Scientist: The target is a Chloroflexota proteinase inhibitor I42 chagasin domain-containing protein: MPGSVWRITSPKANETLDGVLPIVGTADFRPEDVQFYKFELGMPRADNPNEFDWVTLGETRNTPVINGQMEWLYANGLPPGTYILRLILVQWDGNYVGQPYEVAFTIAR

The starting nanobody, numbered sequentially, is: QVQLVESGGGSVQAGGSLRLSCAASGKLSDSLTVGWFRQAPGKEREGVAALPVRDGSGYYADSVKGRFTVSLDNAKNTVYLQMNSLKPEDTALYYCAAVGLVLDESGKWPWLFYWGQGTQVTVSA

The two are predicted to dock like this:
């Protein structure tokens, strides 16, 4: 949608994460255009690490946020590996606004 | 499956204290985190505090840092939220949840949220 803005500012791309941390960024949109935003976590597949199983992270949200906390990332429960966090804006017809905003991160041993 | 029951809510004047309890029906997996969440009227539910079961270090939303403390009593399978210096803005229905990835029987890693029923906290000016 023209005029919608969505990005993740923290965590930063390719960070190594641990513990529990806020997902910080922007999901700025008109409520008449966007029904909600959500986060998904891409779990690397053991049989093909270039492919991911996507799981919904947290709850759907419908209040715009500018440079603020949007959700919690529970990195302490994740096995070692490389993950993708994505932010998705969903329209009232169920289609996505543009492309998901994606950030890769790593969990170390 | 673990069940969670919140208690300890009530009414208090600003500046007061309350302690919420989140009793689990059984031992919580070390891979889980117990989170405290709240929902004020007309607002979305927000995370307030989180306590990884294994490590015991609490994490807090900025709005409650220094005022709220989360802790775990392993013997009782109970997580506490100590709320000090309460403000009217803390008025909400408070929930606990066990949160984390657990490998299911189909080999998938679903996010699990085991929610309680909530306990009301009301802080009057």
């Amino acid at each position: 949608m023209p005029g919608s803005v969505w990005r993740i500012t923290s965590p930063k791309a390719n960070e190594t994460l641990d513990g529990v941390l806020p997902i910080v960024g922007t999901a700025d949109f008109r409520p008449e255009d966007v029904q909600f935003y959500k986060f998904e976590l891409g779990m690397p597949r053991a049989d093909n690490p270039n492919e991911f199983d996507w799981v919904t992270l947290g709850e759907t949200r419908n209040t715009p946020v500018i440079n603020g906390q949007m959700e919690w990332l529970y990195a302490n429960g994740l096995p070692p590996g490389t993950y993708i966090l994505r932010l998705i804006l969903v329209q009232w017809d169920g289609n996505y606004v543009g492309q998901p905003y994606e950030v890769a991160f790593t969990i170390a041993r | 499956q673990v069940q969670l029951v919140e208690s300890g809510g009530g009414s208090v004047q600003a500046g007061g204290s309350l302690r919420l309890s989140c009793a689990a029906s059984g031992k919580l997996s070390d891979s889980l985190t117990v989170g405290w969440f709240r929902q004020a009227p007309g607002k979305e539910r927000e995370g307030v505090a989180a306590l990884p079961v294994r490590d015991g270090s609490g994490y807090y939303a900025d709005s409650v840092k220094g005022r709220f403390t989360v802790s775990l009593d392993n013997a009782k399978n109970t997580v506490y939220l100590q709320m000090n210096s309460l403000k009217p803005e803390d008025t909400a229905l408070y929930y606990c949840a066990a949160v984390g990835l657990v490998l299911d029987e189909s080999g998938k890693w679903p996010w699990l949220f085991y929610w309680g029923q909530g306990t009301q906290v009301t802080v009057s000016a």

Colleague: All structures and binding outcomes here are computed predictions, not laboratory measurements.

Scientist: Binder Thr33, in CDR1, rests against target Tyr74 and hydrogen-bonds to Asn76. Does Thr33 to Glu make the binder less effective?

Colleague: Yes, far less, by prediction. No reliable pose emerges. A longer, charged side chain may suit this spot less well than compact threonine.

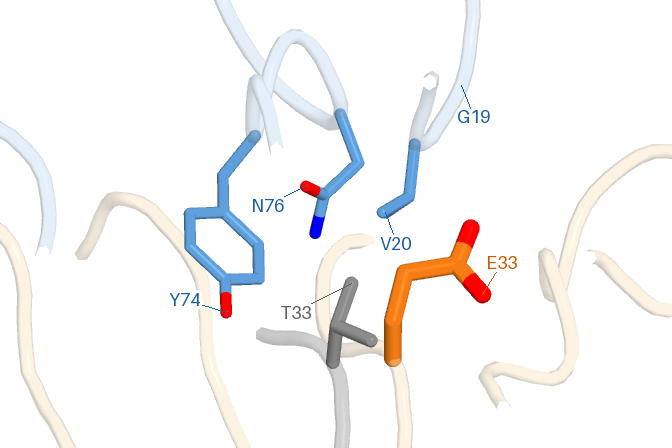
Thr33 to Glu near target Tyr74 and Asn76, with the old side chain gray, the new orange and target residues blue. Each close-up shows one of several predicted models, with close polar atoms joined by dashes; the text follows the consensus of the predictions, so the two can differ.

Scientist: Binder Leu101, in CDR3, touches target Met43 and Leu78. What does Leu101 to Ile do?

Colleague: Predicted binding is essentially unchanged. Isoleucine keeps both contacts, probably because it is similarly sized and hydrophobic, and binder Trp109 gains target Pro79. The starting design remains the running best.

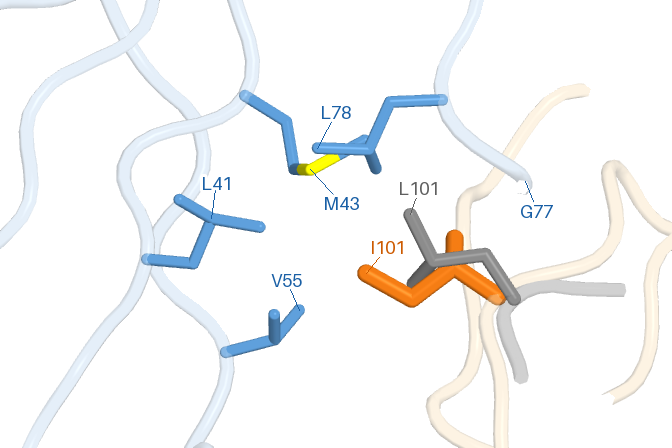
Leu101 to Ile near target Met43 and Leu78.

Scientist: Would Thr33 to Trp, Arg54 to Tyr and Trp111 to Arg be a step backward? Binder Arg54, in CDR2, has no steady contact, while Trp111 touches target Val55, Leu57 and Tyr74.

Colleague: Yes, predicted binding worsens greatly. The pose becomes uncertain. Crowding at 33 or charge against a hydrophobic patch could explain it, but the effects are inseparable.

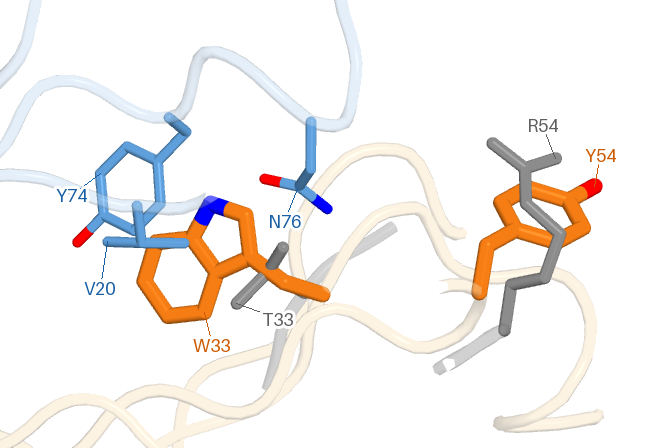
Thr33 to Trp and Arg54 to Tyr, overlaid on the earlier pose, near target Tyr74 and Asn76.

Scientist: Binder Pro52, in CDR2, lies against target Asn76. Does Pro52 to Val weaken binding?

Colleague: No, predicted binding improves, making this the running best. Valine keeps that contact, and binder Gly47 gains a backbone hydrogen bond to target Trp72. Removing proline's rigid ring may let the binder settle better.

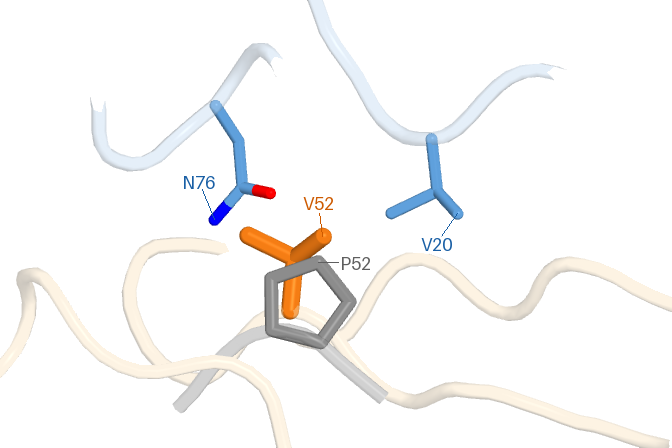
Pro52 to Val near target Val20 and Asn76.

Scientist: What follows from Leu32 to Tyr, Val52 to Ser and Tyr59 to Gly? Binder Leu32 grazes target Asn76, Val52 rests on it, and Tyr59, in CDR2, covers Gly19 and Val20.

Colleague: Modelled binding weakens. Tyr32's backbone and Ser52 hydrogen-bond to Asn76, but Gly59 scarcely reaches the target. Binder Gly47 loses its bond, and binder Asp55 nears the like-charged target Asp18. These costs may outweigh the gains.

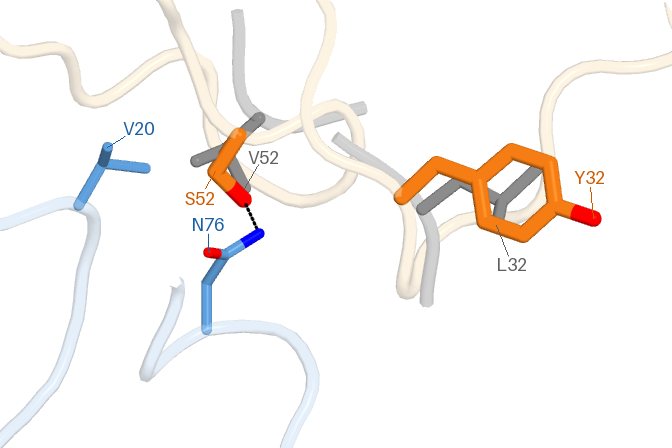
Val52 to Ser and Leu32 to Tyr near target Val20 and Asn76.

Scientist: Would Thr33 to Val, Ser57 to Lys and Val99 to Ile set the binder back? Ser57 has no steady contact, while Val99, in CDR3, shares target Tyr74 with Thr33.

Colleague: Yes, by a large predicted margin. Ile99 keeps Tyr74 and Lys57 finds no steady partner. Val33 touches target Val20 and Tyr74 but lacks the hydroxyl to bond with Asn76, a plausible contributor.

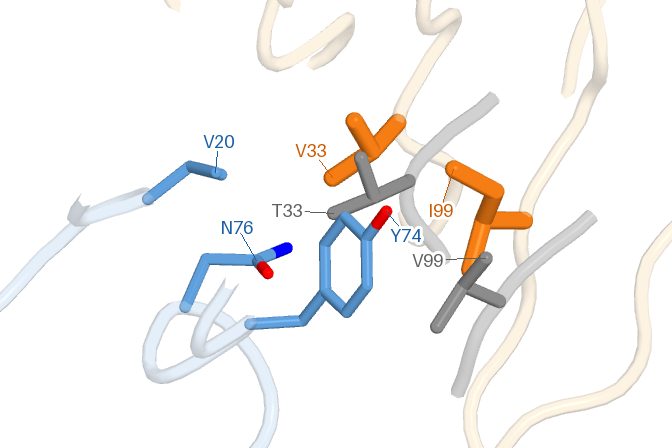
Thr33 to Val and Val99 to Ile near target Val20, Tyr74 and Asn76.

Scientist: Do Thr33 to Phe, Tyr59 to Glu and Leu101 to Tyr reduce effectiveness? These binder positions hold target Tyr74 and Asn76, Gly19 and Val20, and Met43, respectively.

Colleague: Yes, sharply, in the prediction. There is no dependable pose, perhaps because both threonine's hydroxyl and the ring at 59 are gone.

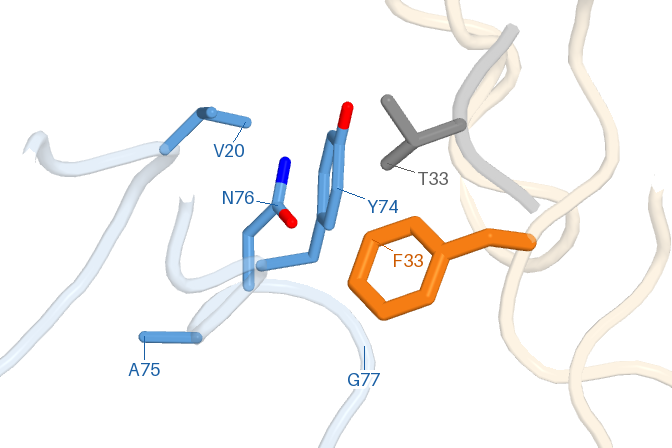
Thr33 to Phe near target Tyr74 and Asn76.

Scientist: What about Ala50 to Leu, Tyr59 to Ser and Val99 to Thr? Binder Ala50 and Tyr59 both touch target Val20, and Val99 touches Tyr74.

Colleague: Predicted binding becomes much weaker. The model cannot place this variant confidently. Leucine might crowd Val20, while serine and threonine offer less hydrophobic surface.

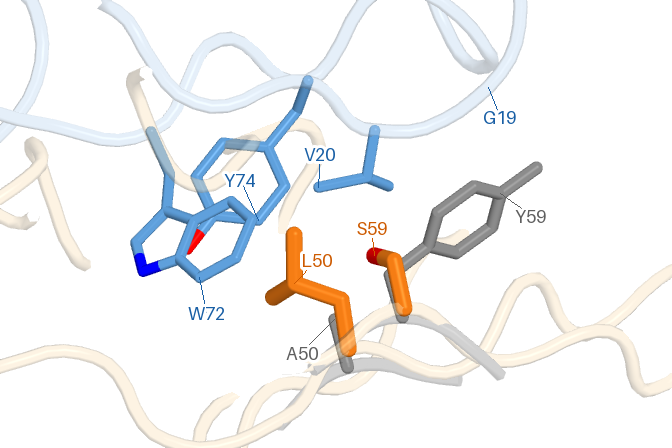
Tyr59 to Ser and Ala50 to Leu, overlaid on the earlier pose, near target Gly19 and Val20.

Scientist: Would Val99 to Met alone, at the contact with target Tyr74, be a step backward?

Colleague: Yes, predicted binding worsens. Methionine still touches Tyr74, so the contacts don't explain it. Its flexible chain may cost more to hold in place.

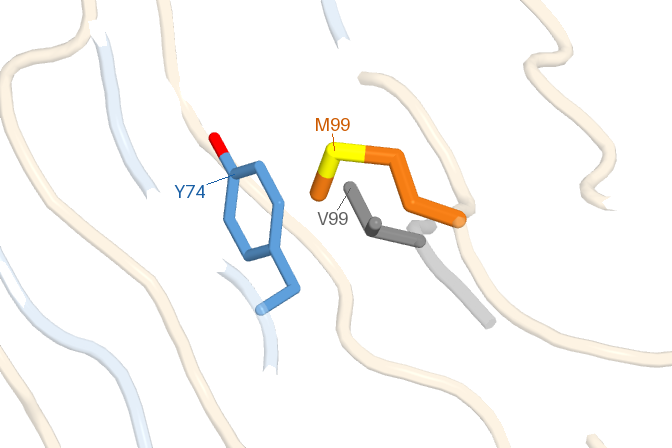
Val99 to Met beside target Tyr74.

Scientist: Do Leu32 to Thr, Thr33 to Val and Tyr59 to Thr impair the binder? The first two adjoin target Asn76, and the third covers Gly19 and Val20.

Colleague: Yes, severely, by prediction. Binder Thr59 hydrogen-bonds to target Val20's backbone and touches Trp72, while binder Ser31 bonds to Asn76 through its backbone. These gains apparently cannot offset losing the hydroxyl at 33 and the ring at 59.

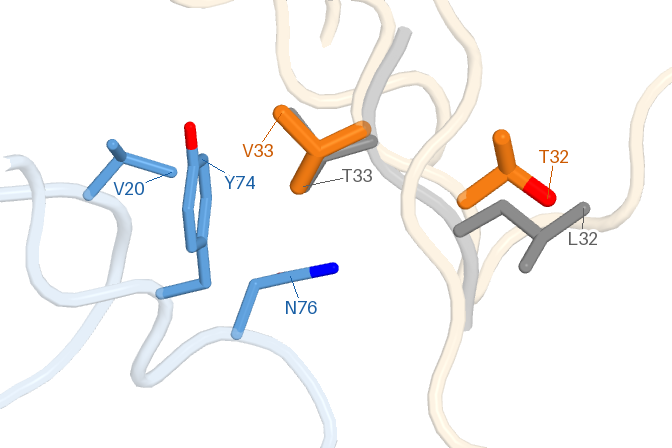
Thr33 to Val and Leu32 to Thr near target Tyr74 and Asn76.

Scientist: What is the consequence of Tyr59 to Arg alone, over target Gly19 and Val20?

Colleague: Computed binding is far weaker. Arginine only skims Val20. This isolates position 59 and suggests that the nonpolar patch prefers a flat ring to a flexible, charged chain.

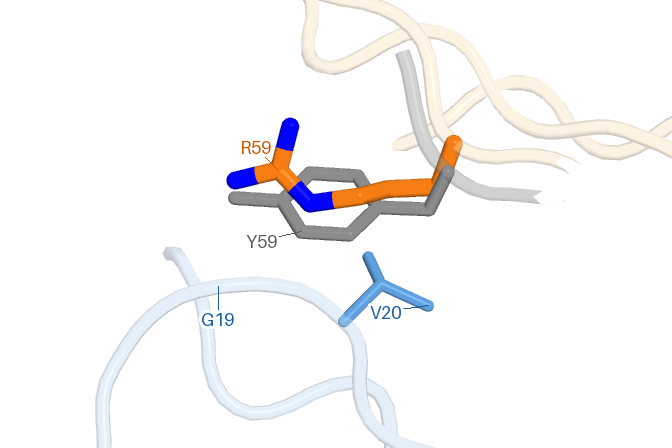
Tyr59 to Arg near target Gly19 and Val20.

Scientist: Would Tyr59 to Glu, Val99 to Asn and Pro110 to Gly lose ground? The first two cover target Val20 and Tyr74, while Pro110, in CDR3, brushes Val55.

Colleague: Yes, a great deal, in the model. No convincing pose remains. Two hydrophobic contact residues turn polar, and glycine may loosen the loop.

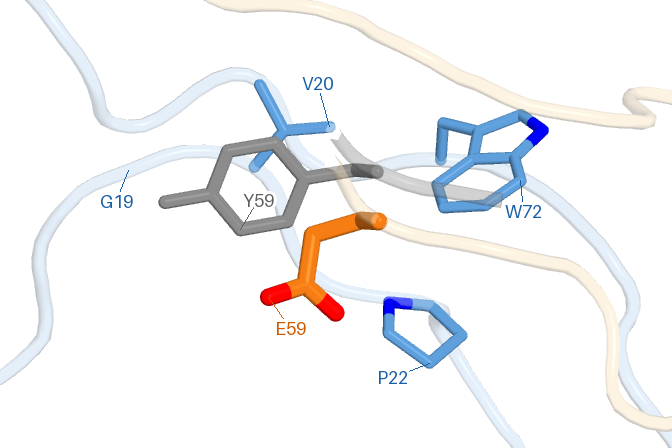
Tyr59 to Glu near target Gly19 and Val20.

Scientist: Does Val99 to Ile alone, against target Tyr74, make the binder less effective?

Colleague: No, it is predicted to be about equally effective, and the running best stands. Isoleucine keeps the contact, probably because it shares valine's branched, hydrophobic shape.

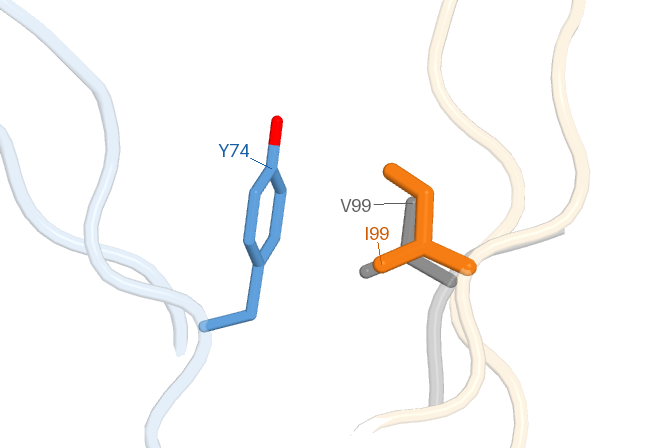
Val99 to Ile beside target Tyr74.

Scientist: What comes of Ser31 to Asn, Thr33 to Val and Lys108 to Arg? Binder Ser31 grazes target Asn76 and Gly77, Thr33 bonds to Asn76, and Lys108 has no steady partner.

Colleague: Predicted binding weakens. Asn31 and Arg108 add no contacts, though binder Trp111 gains target Leu78 and Phe113 gains Tyr74. Val33 again lacks the Asn76 bond, the likeliest cost.

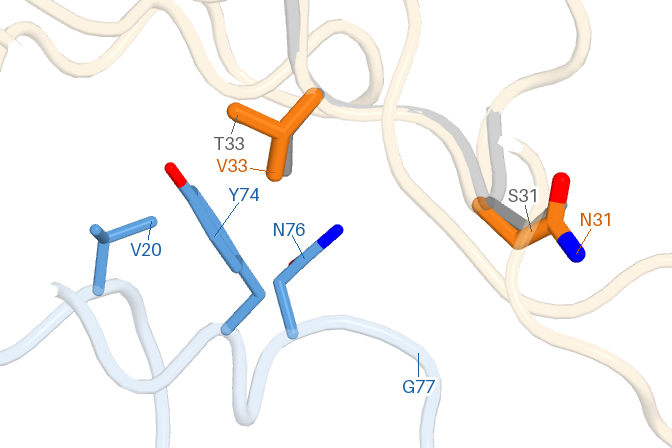
Thr33 to Val and Ser31 to Asn near target Tyr74, Asn76 and Gly77.

Scientist: Would Leu101 to Phe, Trp111 to Phe and Phe113 to Met, all in CDR3, be a step backward? Currently Leu101 touches target Met43, Trp111 touches Leu57 and Tyr74, and Phe113 has no steady contact.

Colleague: No, a predicted step forward, and all three join the running best. Phe101 spans target Leu41, Met43, Val55, Leu57 and Leu78. Phe111 adds Gly58, and Met113 reaches Gly58 and Glu59. Fuller hydrophobic coverage probably helps, though no single substitution can take the credit.

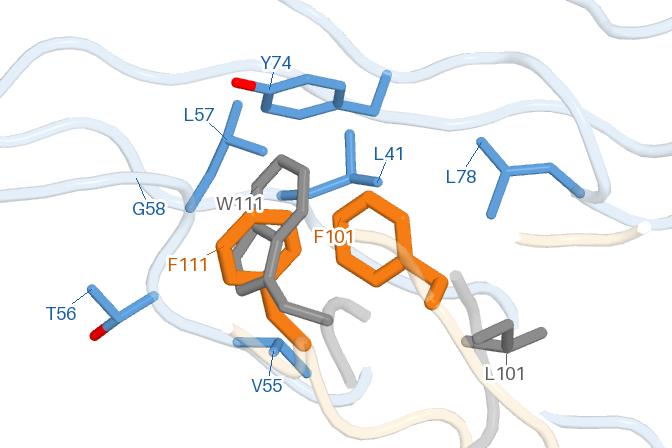
Trp111 to Phe and Leu101 to Phe near target Leu41, Leu57, Tyr74 and Leu78.

Scientist: On this new background, does Val99 to Ile, beside target Tyr74, weaken binding?

Colleague: No, predicted binding is about equal, so valine stays. Ile99 keeps Tyr74, again suggesting a similar fit. Binder Met113 loses target Glu59, and binder Lys108 nears the like-charged target Arg45.

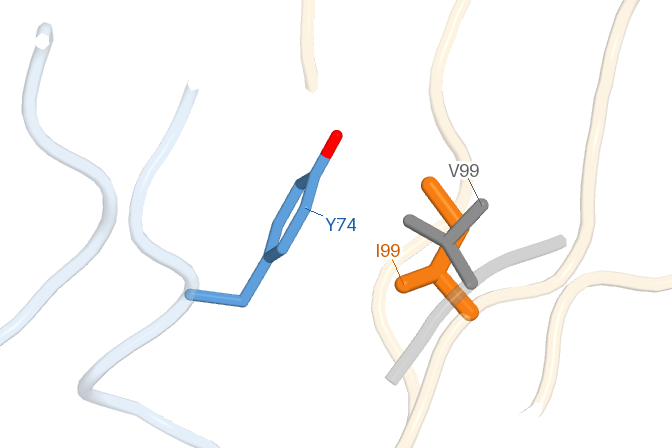
Val99 to Ile beside target Tyr74.

Scientist: What happens with Leu32 to Tyr, Val99 to Ile and Pro110 to Val? Binder Leu32 and Pro110 only brush target Asn76 and Val55, respectively, and Val99 rests on Tyr74.

Colleague: Predicted binding strengthens, giving a new running best. The substituted positions keep similar contacts, but binder Arg54 hydrogen-bonds to target Asn76's backbone, Ala50 meets Val20, and Phe101 gains Tyr74. Since Ile99 alone is neutral, the other substitutions or the combination may reposition the loops.

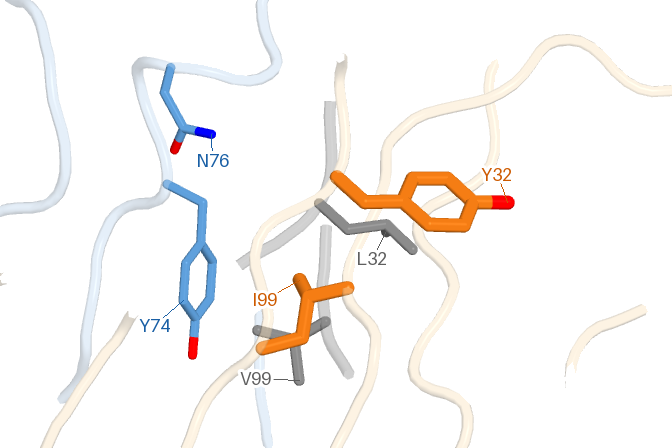
Val99 to Ile and Leu32 to Tyr near target Tyr74 and Asn76.

Scientist: Would Thr33 to Glu, Phe101 to Tyr and Phe111 to Tyr be a setback? Thr33 holds target Tyr74 and Asn76, while both rings cover the hydrophobic patch around Leu57.

Colleague: Yes, predicted binding worsens. Glu33 hydrogen-bonds to the backbone of target Asn76 and Gly77, and Tyr101 to that of Tyr74. However, Tyr101 loses Leu41 and Leu57, and Tyr111 loses Gly58 and Tyr74. The new bonds may not repay the lost packing.

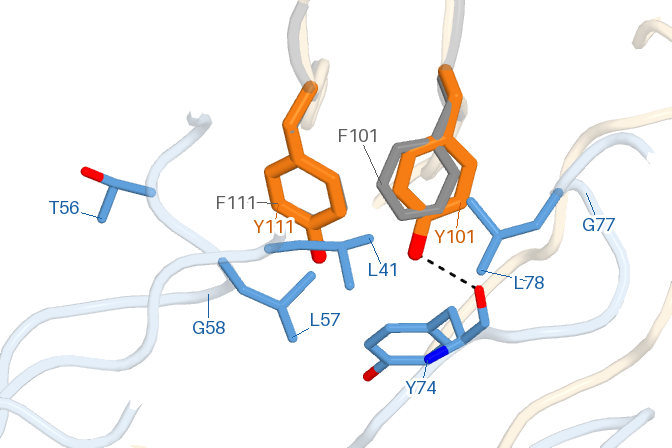
Phe101 to Tyr and Phe111 to Tyr near target Leu41, Leu57, Gly58 and Tyr74.

Scientist: Which design is best overall?

Colleague: The one carrying Tyr32, Val52, Ile99, Phe101, Val110, Phe111 and Met113, predicted to bind far better than the start: QVQLVESGGGSVQAGGSLRLSCAASGKLSDSYTVGWFRQAPGKEREGVAALVVRDGSGYYADSVKGRFTVSLDNAKNTVYLQMNSLKPEDTALYYCAAIGFVLDESGKWVFLMYWGQGTQVTVSA

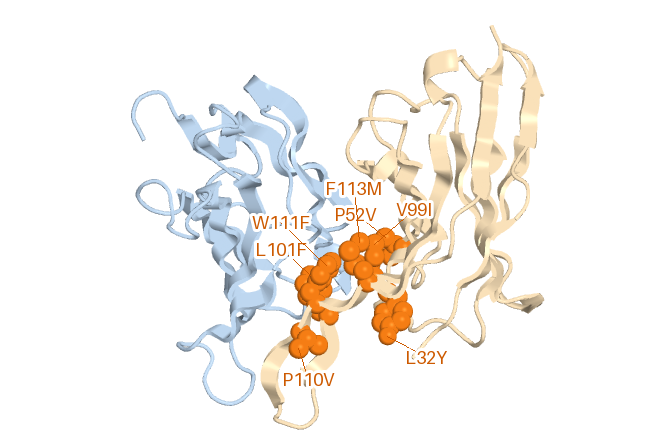
The final complex, with target pale blue, binder pale orange and side chains differing from the start as orange spheres.

Scientist: What does this target want from a binder?

Colleague: The predictions favor hydrophobic coverage of target Leu41, Met43, Val55, Leu57, Tyr74 and Leu78, supplied jointly by binder Phe101 and Phe111, with Trp109 and Met113 alongside. They favor valine or isoleucine at binder position 99, valine over proline at 52, tyrosine at 59 over target Gly19 and Val20, and small, polar Thr33 bonding to target Asn76.

Polar framework contacts persist, untested by substitution: binder Glu44 hydrogen-bonds to target Asn62 and Thr63, and binder Arg45 forms a salt bridge with target Glu59.

The predictions argue against replacing Thr33 or Tyr59, since every variant doing so fares worse, against methionine at 99, and, more tentatively, against trading hydrophobic packing for extra hydrogen bonds.